Interviewer: The target is a DUF4232 domain-containing protein from an unclassified Nonomuraea.

Target sequence: MRRFTTATLVAGLLLAGGAAPALAGESAPVRRCSAAQLQVRLGTIDAGAGNRNAPLVFTNSSRTACTLYGHPGLIMIDKQGDTLRTRVRRTAGPKHRVTVKPGGSARTTLHWTVVETGAETACPSPARLLVIPPDERSYLNVPFDAGQVCDGGRLDVTPLA

Starting binder: QKKIKLTKEQEEFAEEAAKDFKEKQGDNKEYMYAFFMRMIEKAGLDDATPEQKKEMFKKFKGI

Predicted structure:
């Protein structure tokens, strides 16, 4: 014994489809990348004539797009885990707000010299680099087998792109 | 915003950290937090309470 419920179908007509409104999607603003959203690696060090150049690559390992703008902060660490004198010099260049999709990357180029300057008799010799994303307070920690970083620990850094 | 009592060790650490920061970073105030937290980690003081770390950071910034 089963009940049959008679469903009354009201034949509702029809509006001819208007064009769907073009939705400019109203999305939440894309937020700045936090350190927790990022992984950082040092790319291949290109060496010549006492100069060193390497990319510092920021990958968004989160599931949410985020932005990077400007230059990272950098603090060198020695083999004993102690902080080293570090002079970050921001190189000139256009700054762009970079939207980094999940799995995407942005980078800066580091430059330093391994040659003592002036009256310098010793240079910082880092083993690691603390990397502070722009406008963040937290750091990421990466290997940094740079040899020595002369001119008082100067690291030249380009805008993130 | 309660006053937090620091131990003598914690006060001395904040003072020494401030001297070290000035020597290594000069007046670059935007690095102060990361530098200080690294020094806390290296010294084995990362077991200090969040409130104690905040108070130590205030003393560190007083340079």
């Amino acid at each position: 014994m089963r009940r049959f419920t008679t469903a009354t179908l009201v034949a509702g007509l029809l509006l001819a489809g208007g064009a769907a409104p073009a939705l400019a999607g109203e999305s939440a603003p894309v937020r700045r990348c936090s350190a927790a959203q990022l992984q950082v690696r040092l790319g291949t060090i290109d060496a010549g004539a006492g100069n060193r150049n390497a990319p510092l690559v920021f990958t968004n390992s989160s599931r949410t797009a985020c932005t990077l703008y400007g230059h990272p902060g950098l603090i060198m660490i020695d083999k004993q885990g102690d902080t080293l004198r570090t002079r970050v010099r921001r190189t000139a260049g256009p700054k762009h707000r970079v939207t980094v999709k999940p799995g995407g990357s942005a980078r800066t180029t580091l430059h330093w010299t391994v040659v003592e300057t002036g009256a310098e008799t010793a240079c910082p010799s880092p083993a690691r680099l603390l990397v502070i994303p722009p406008d963040e307070r937290s750091y990421l920690n990466v290997p940094f087998d740079a040899g020595q970083v002369c001119d008082g620990g100067r690291l030249d850094v380009t805008p993130l792109a | 915003q309660k006053k937090i009592k620091l131990t003598k060790e914690q006060e001395e650490f904040a003072e020494e950290a401030a001297k070290d920061f000035k020597e290594k970073q000069g007046d670059n105030k935007e690095y102060m937090y990361a530098f200080f937290m690294r020094m806390i980690e290296k010294a084995g003081l990362d077991d200090a309470t969040p409130e104690q770390k905040k108070e130590m950071f205030k003393k560190f910034k007083g340079i």

Designer: Every structure and binding outcome here is computed rather than measured.

Interviewer: Binder Tyr31, in helix 2, rests against target Gly73, Ile75 and Val88 and hydrogen-bonds to Leu74's backbone. True or false: Y31R binds less tightly than the starting design.

Designer: True, predicted binding is far weaker, with no reliable bound structure. Arginine probably brings charge into a hydrophobic patch that suits a ring.

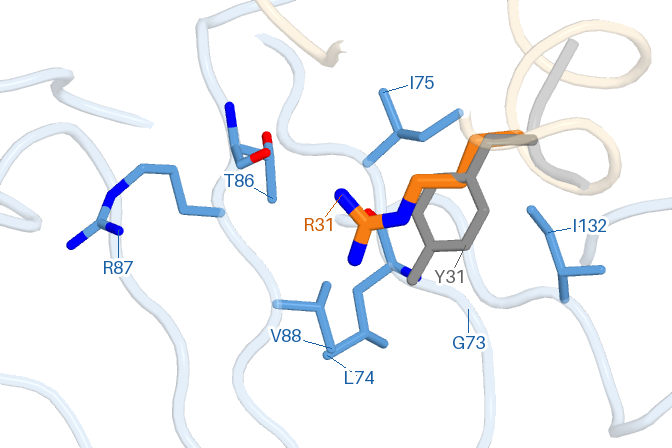
Y31R laid onto the starting pose near Gly73, Leu74, Ile75 and Val88, with the old side chain gray, the new orange and target residues blue. Throughout, dashed lines are the polar contacts of just the one model drawn; only those that persist from model to model count as bonds in the text.

Interviewer: Binder Ala34, in the same helix, touches target Ile132. Does A34L strengthen the hold?

Designer: No, predicted binding gets much weaker, and the binder's placement becomes uncertain. Leucine is likely too bulky here.

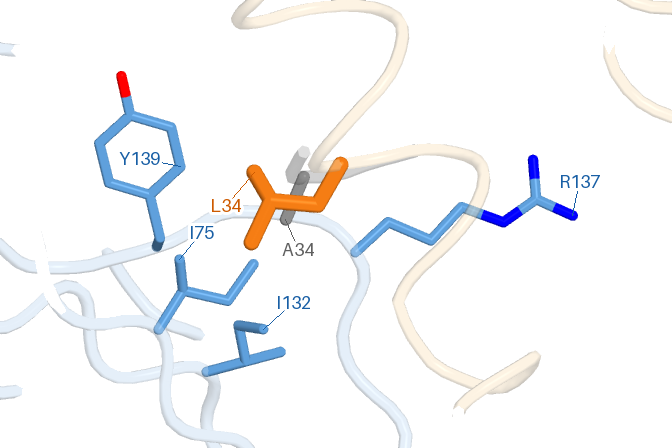
A34L near target Ile75, Ile132 and Tyr139.

Interviewer: Binder Lys24, in helix 1, lies along target Thr83 to Arg85 and hydrogen-bonds with Thr83 and Thr86. Binder Phe35 touches target Ile75 and Thr83. Does K24L/Y31T/F35N, which also replaces Tyr31, bind less well?

Designer: Yes, far less well in the prediction, with no dependable complex. Losing both aromatic rings could strip away hydrophobic packing, but no single substitution can be blamed.

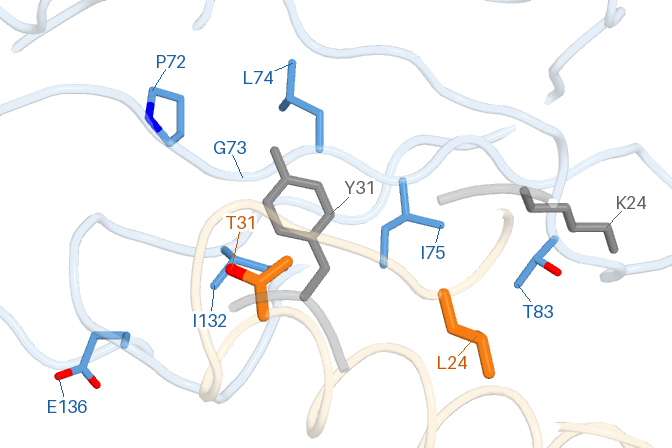
Y31T and K24L laid onto the starting pose near target Leu74, Ile75 and Thr83.

Interviewer: Binder Gln25 only grazes target Ile75, Leu84 and Thr86. Real talk, is Q25R bad news?

Designer: Yes, predicted binding suffers badly, and no convincing arrangement emerges. A long, charged side chain may fit poorly beside those mostly nonpolar neighbours.

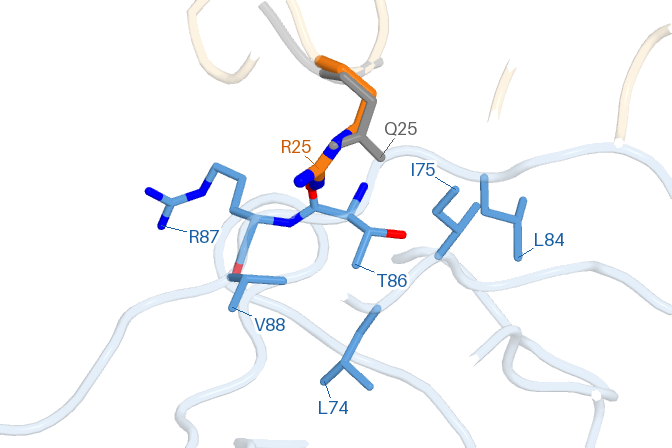
Q25R near target Ile75, Leu84 and Thr86.

Interviewer: Binder Arg38, in helix 2, contacts target Ile77, Leu130 and Tyr139 and hydrogen-bonds to Gly81's backbone. True or false: R38H binds less tightly.

Designer: False, it is predicted to bind more tightly and becomes the best design so far. Histidine keeps Ile77, Leu130 and the Gly81 bond, and its compact, largely neutral ring may suit that hydrophobic surface better. Binder Ala34 and Met37 now reach target Tyr139, though binder Glu41 loses its bond there.

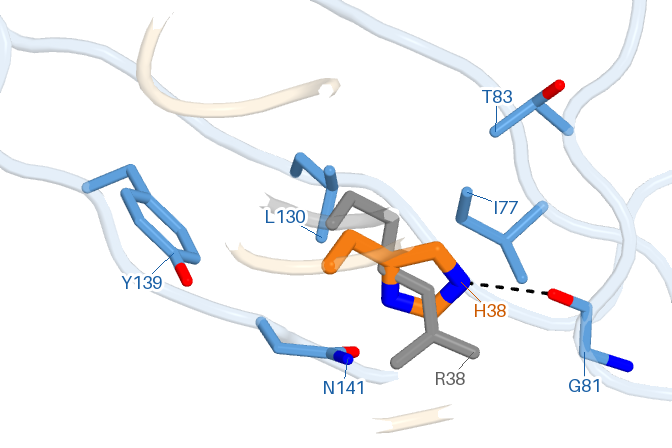
R38H near target Ile77, Gly81, Leu130 and Tyr139.

Interviewer: With His38 in place, binder Tyr33 leans on target Arg137 and Tyr139. Does Y33E strengthen the hold?

Designer: No, modelled binding weakens. Glutamate touches Arg137 without forming a salt bridge and loses Tyr139. A broad ring probably serves better than an opposite charge.

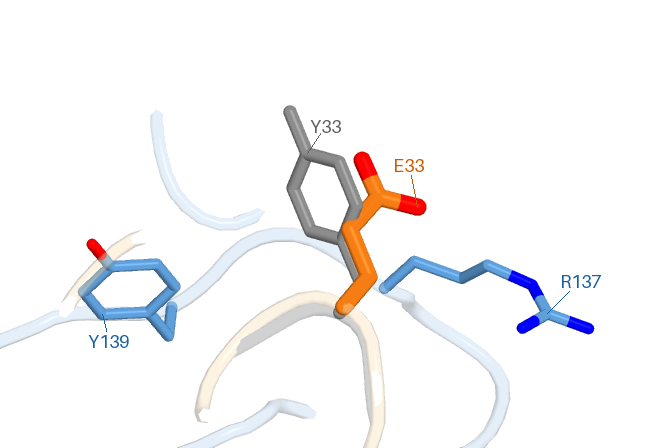
Y33E near target Arg137 and Tyr139.

Interviewer: Binder His38 has target Ile77, Leu130 and that Gly81 bond. Does H38V bind less well than the best design so far?

Designer: Yes, it is predicted to bind less well. Valine meets target Ile77, Thr83 and Leu130 but cannot hydrogen-bond to Gly81, suggesting that packing alone falls short.

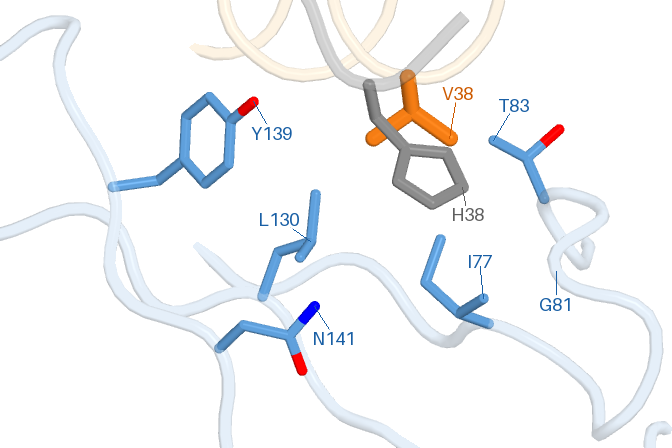
H38V near target Ile77, Gly81, Thr83 and Leu130.

Interviewer: Binder Asp20 brushes target Thr83, binder Phe35 rests on it, and binder Lys42 touches target Gly81 and salt-bridges Asp82. Is D20A/F35L/K42R bad news?

Designer: Yes, computed binding suffers greatly, leaving no trustworthy complex. Phe35's ring is again missing, a possible cause, but the substitutions cannot be separated.

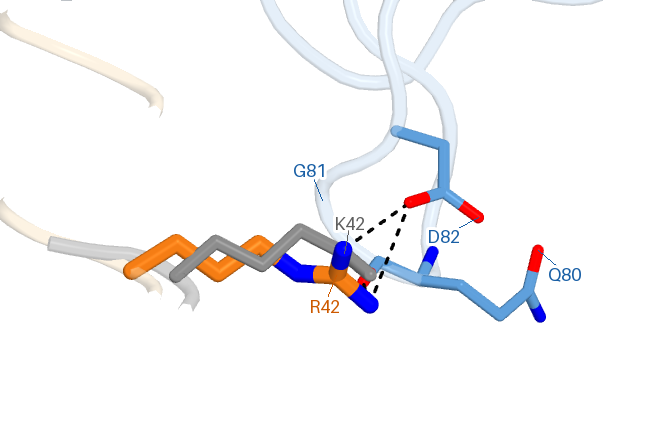
K42R near target Gln80, Gly81 and Asp82.

Interviewer: Binder Ala34 now sits against target Ile132 and Tyr139. True or false: A34I binds less tightly.

Designer: True, far less tightly by prediction. Isoleucine adds contacts with target Arg137 and Ser138, while binder Met37 loses Tyr139. As with leucine, the bulk probably keeps the helix from settling.

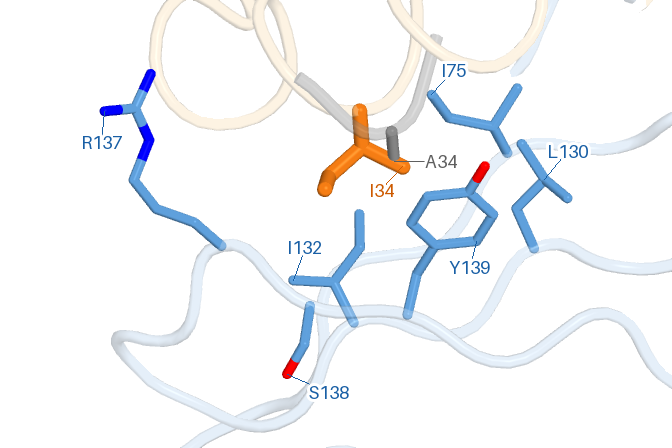
A34I near target Ile132, Arg137, Ser138 and Tyr139.

Interviewer: Binder Gln25 now hydrogen-bonds to target Leu84's backbone, binder Met37 touches target Tyr139, and Asp47, in a binder loop, has no lasting contact. Does Q25I/M37Q/D47N strengthen the hold?

Designer: Yes, predicted binding strengthens, making this the best design so far. Ile25 trades the hydrogen bond for packing against target Ile75, Gln37 only skims Tyr139, and Asn47 makes no lasting contact. Binder Lys24 regains a backbone bond to target Thr86 that was lost with R38H. The hydrophobic pairing may help, though no substitution can take the credit alone.

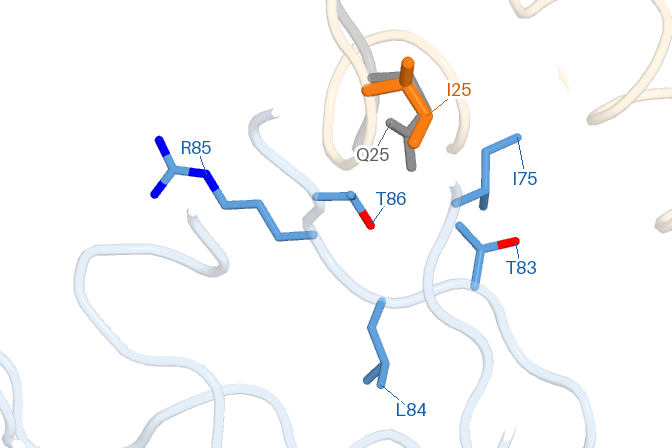
Q25I near target Ile75, Leu84 and Thr86.

Interviewer: On that design, binder His38 still meets target Ile77, Leu130 and Gly81. Does H38D bind less well?

Designer: Yes, predicted binding is far poorer. Aspartate salt-bridges target Arg128 and touches Leu130 and Tyr139, but gives up Ile77 and the Gly81 bond. The new charge pair apparently cannot compensate.

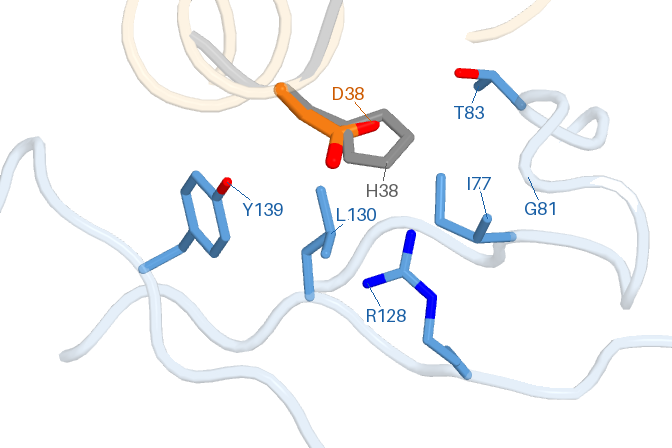
H38D near target Ile77, Gly81, Arg128 and Leu130.

Interviewer: Binder Met39, in helix 2, just brushes target Thr83. Is M39K bad news?

Designer: No, good news: predicted binding rises, and this becomes the best design so far. Lysine makes no persistent target contact, so the contacts do not explain the gain.

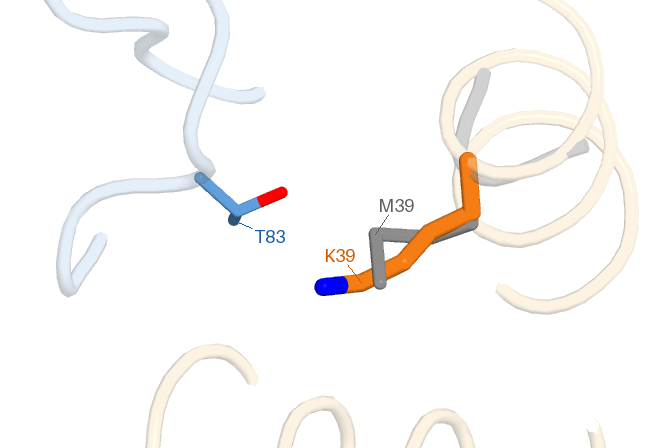
M39K near target Thr83.

Interviewer: With Lys39 carried forward, binder Glu41 hydrogen-bonds to target Tyr139. True or false: E41Q binds less tightly.

Designer: False, predicted binding is roughly equal, so Glu41 stays. Glutamine keeps the bond, which suggests the charge is dispensable.

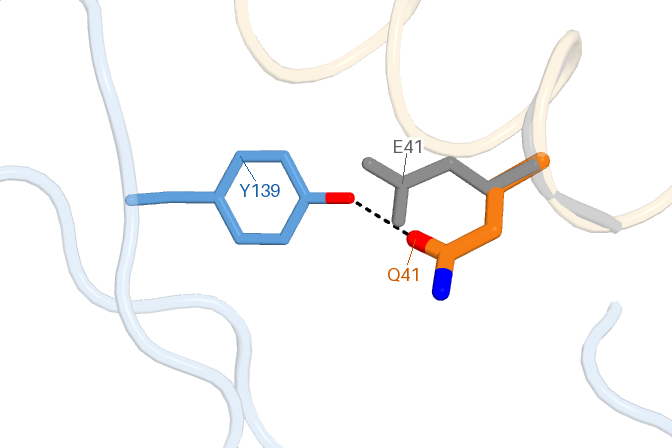
E41Q near target Tyr139.

Interviewer: Binder Glu23, in helix 1, makes glancing contact with target Arg85. Does E23W strengthen the hold?

Designer: No, predicted binding gets much weaker, with no reliable placement. Such a slight original contact does not explain so large a drop.

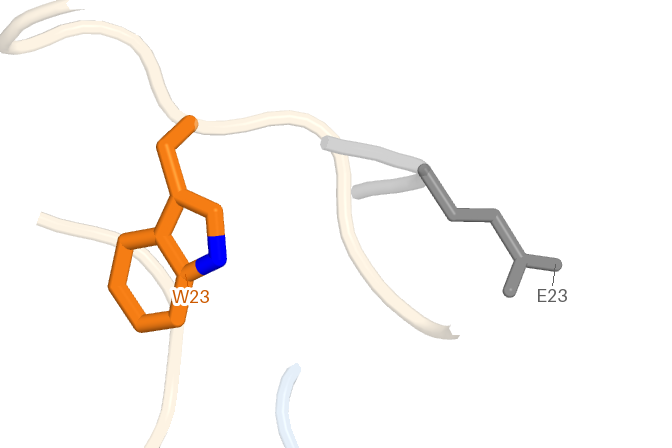
E23W laid onto the earlier design's pose, with no target residue close enough to draw.

Interviewer: Binder Lys42 still touches target Gly81 and salt-bridges Asp82. Does K42I bind less well?

Designer: No, it is predicted to bind about as well, and Lys42 stays. Isoleucine keeps Gly81 but loses Asp82, so that salt bridge seems to contribute little.

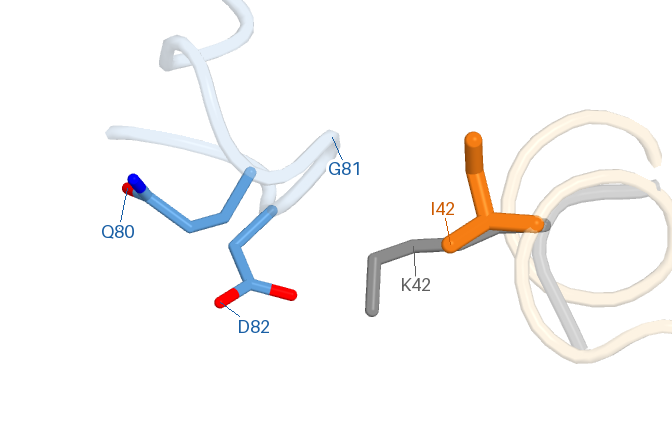
K42I near target Gln80, Gly81 and Asp82.

Interviewer: Binder Tyr33 now rests on target Arg137 alone. Real talk, is Y33F bad news?

Designer: No, the prediction is neutral, and Tyr33 stays. Phenylalanine keeps the contact. Together with Y33E, that suggests the ring matters more than the hydroxyl.

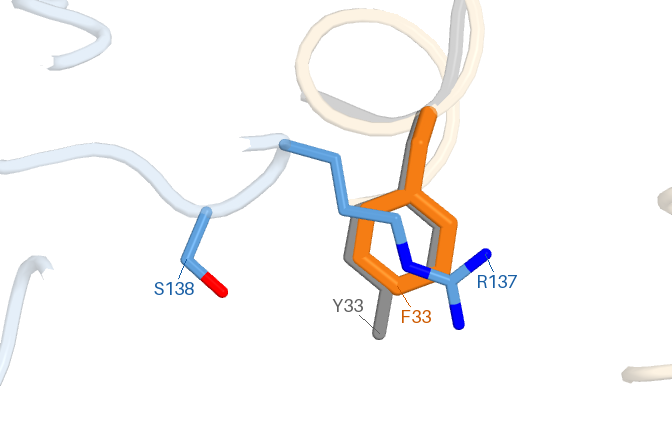
Y33F near target Arg137 and Ser138.

Interviewer: Binder Tyr31 now covers target Gly73, Leu74, Ile75, Val88 and Ile132, still bonding to Leu74's backbone. Binder Ala34 touches target Ile132 and Tyr139, and Phe57, in binder helix 3, grazes target Arg137. True or false: Y31F/A34D/F57Y binds less tightly.

Designer: True, predicted binding is far weaker. Phe31 loses Leu74 and its bond. Asp34 adds target Arg137 and a bond to Ser138's backbone, but puts charge against Ile132. Tyr57 still only grazes Arg137. The lost bond or the crowded charge could be responsible; neither is isolated.

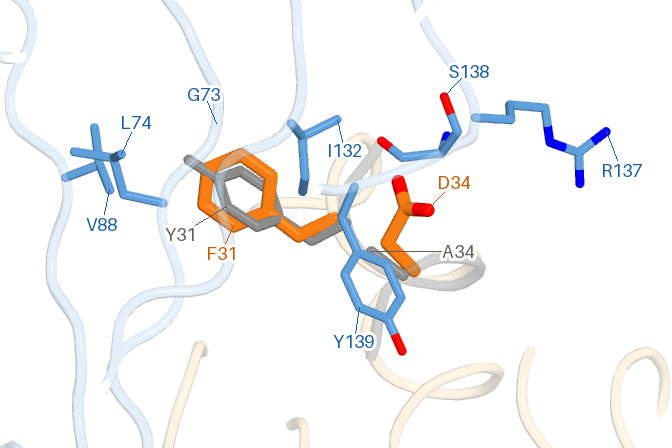
Y31F and A34D near target Leu74, Val88, Ile132 and Ser138.

Interviewer: Which design is best overall?

Designer: The one carrying Q25I/M37Q/R38H/M39K/D47N. It is predicted to bind far better than the start, with a confidently modelled interface.

Final binder: QKKIKLTKEQEEFAEEAAKDFKEKIGDNKEYMYAFFQHKIEKAGLDNATPEQKKEMFKKFKGI

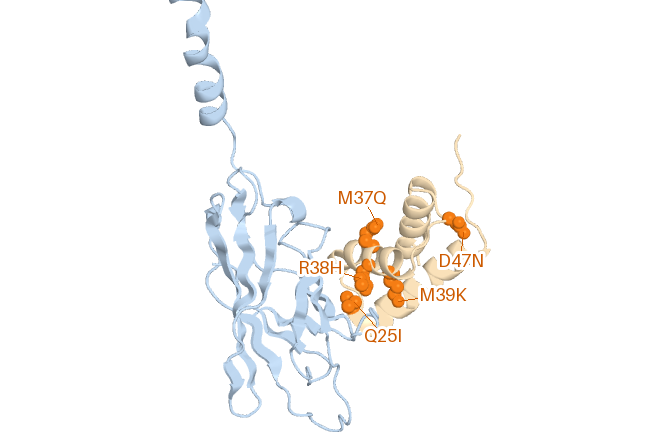
The whole final complex, with the target pale blue, the binder pale orange and the substituted side chains as orange spheres.

Interviewer: What does this target want from a binder?

Designer: The predictions favor a helix fitted closely against the target's hydrophobic strands. On the binder, that means tyrosine at 31, covering target Ile75 and Val88 and bonding to Leu74; a small alanine at 34 against target Ile132; and histidine at 38, packing against target Ile77 and Leu130 while bonding to Gly81.

Around these, they favor an aromatic ring at binder position 33 and, for unclear reasons, lysine at 39. Binder Lys24, Ile25 and Phe35 look useful, though they change only in combinations. Binder Glu30's salt bridge to target Arg90 is present but untested, while the charges at 41 and 42 appear optional.

The predictions disfavor bulk at binder position 34, arginine at 25 or 31, glutamate at 33, valine or aspartate at 38, and tryptophan at 23. Extra contacts or a new salt bridge do not by themselves bring tighter predicted binding.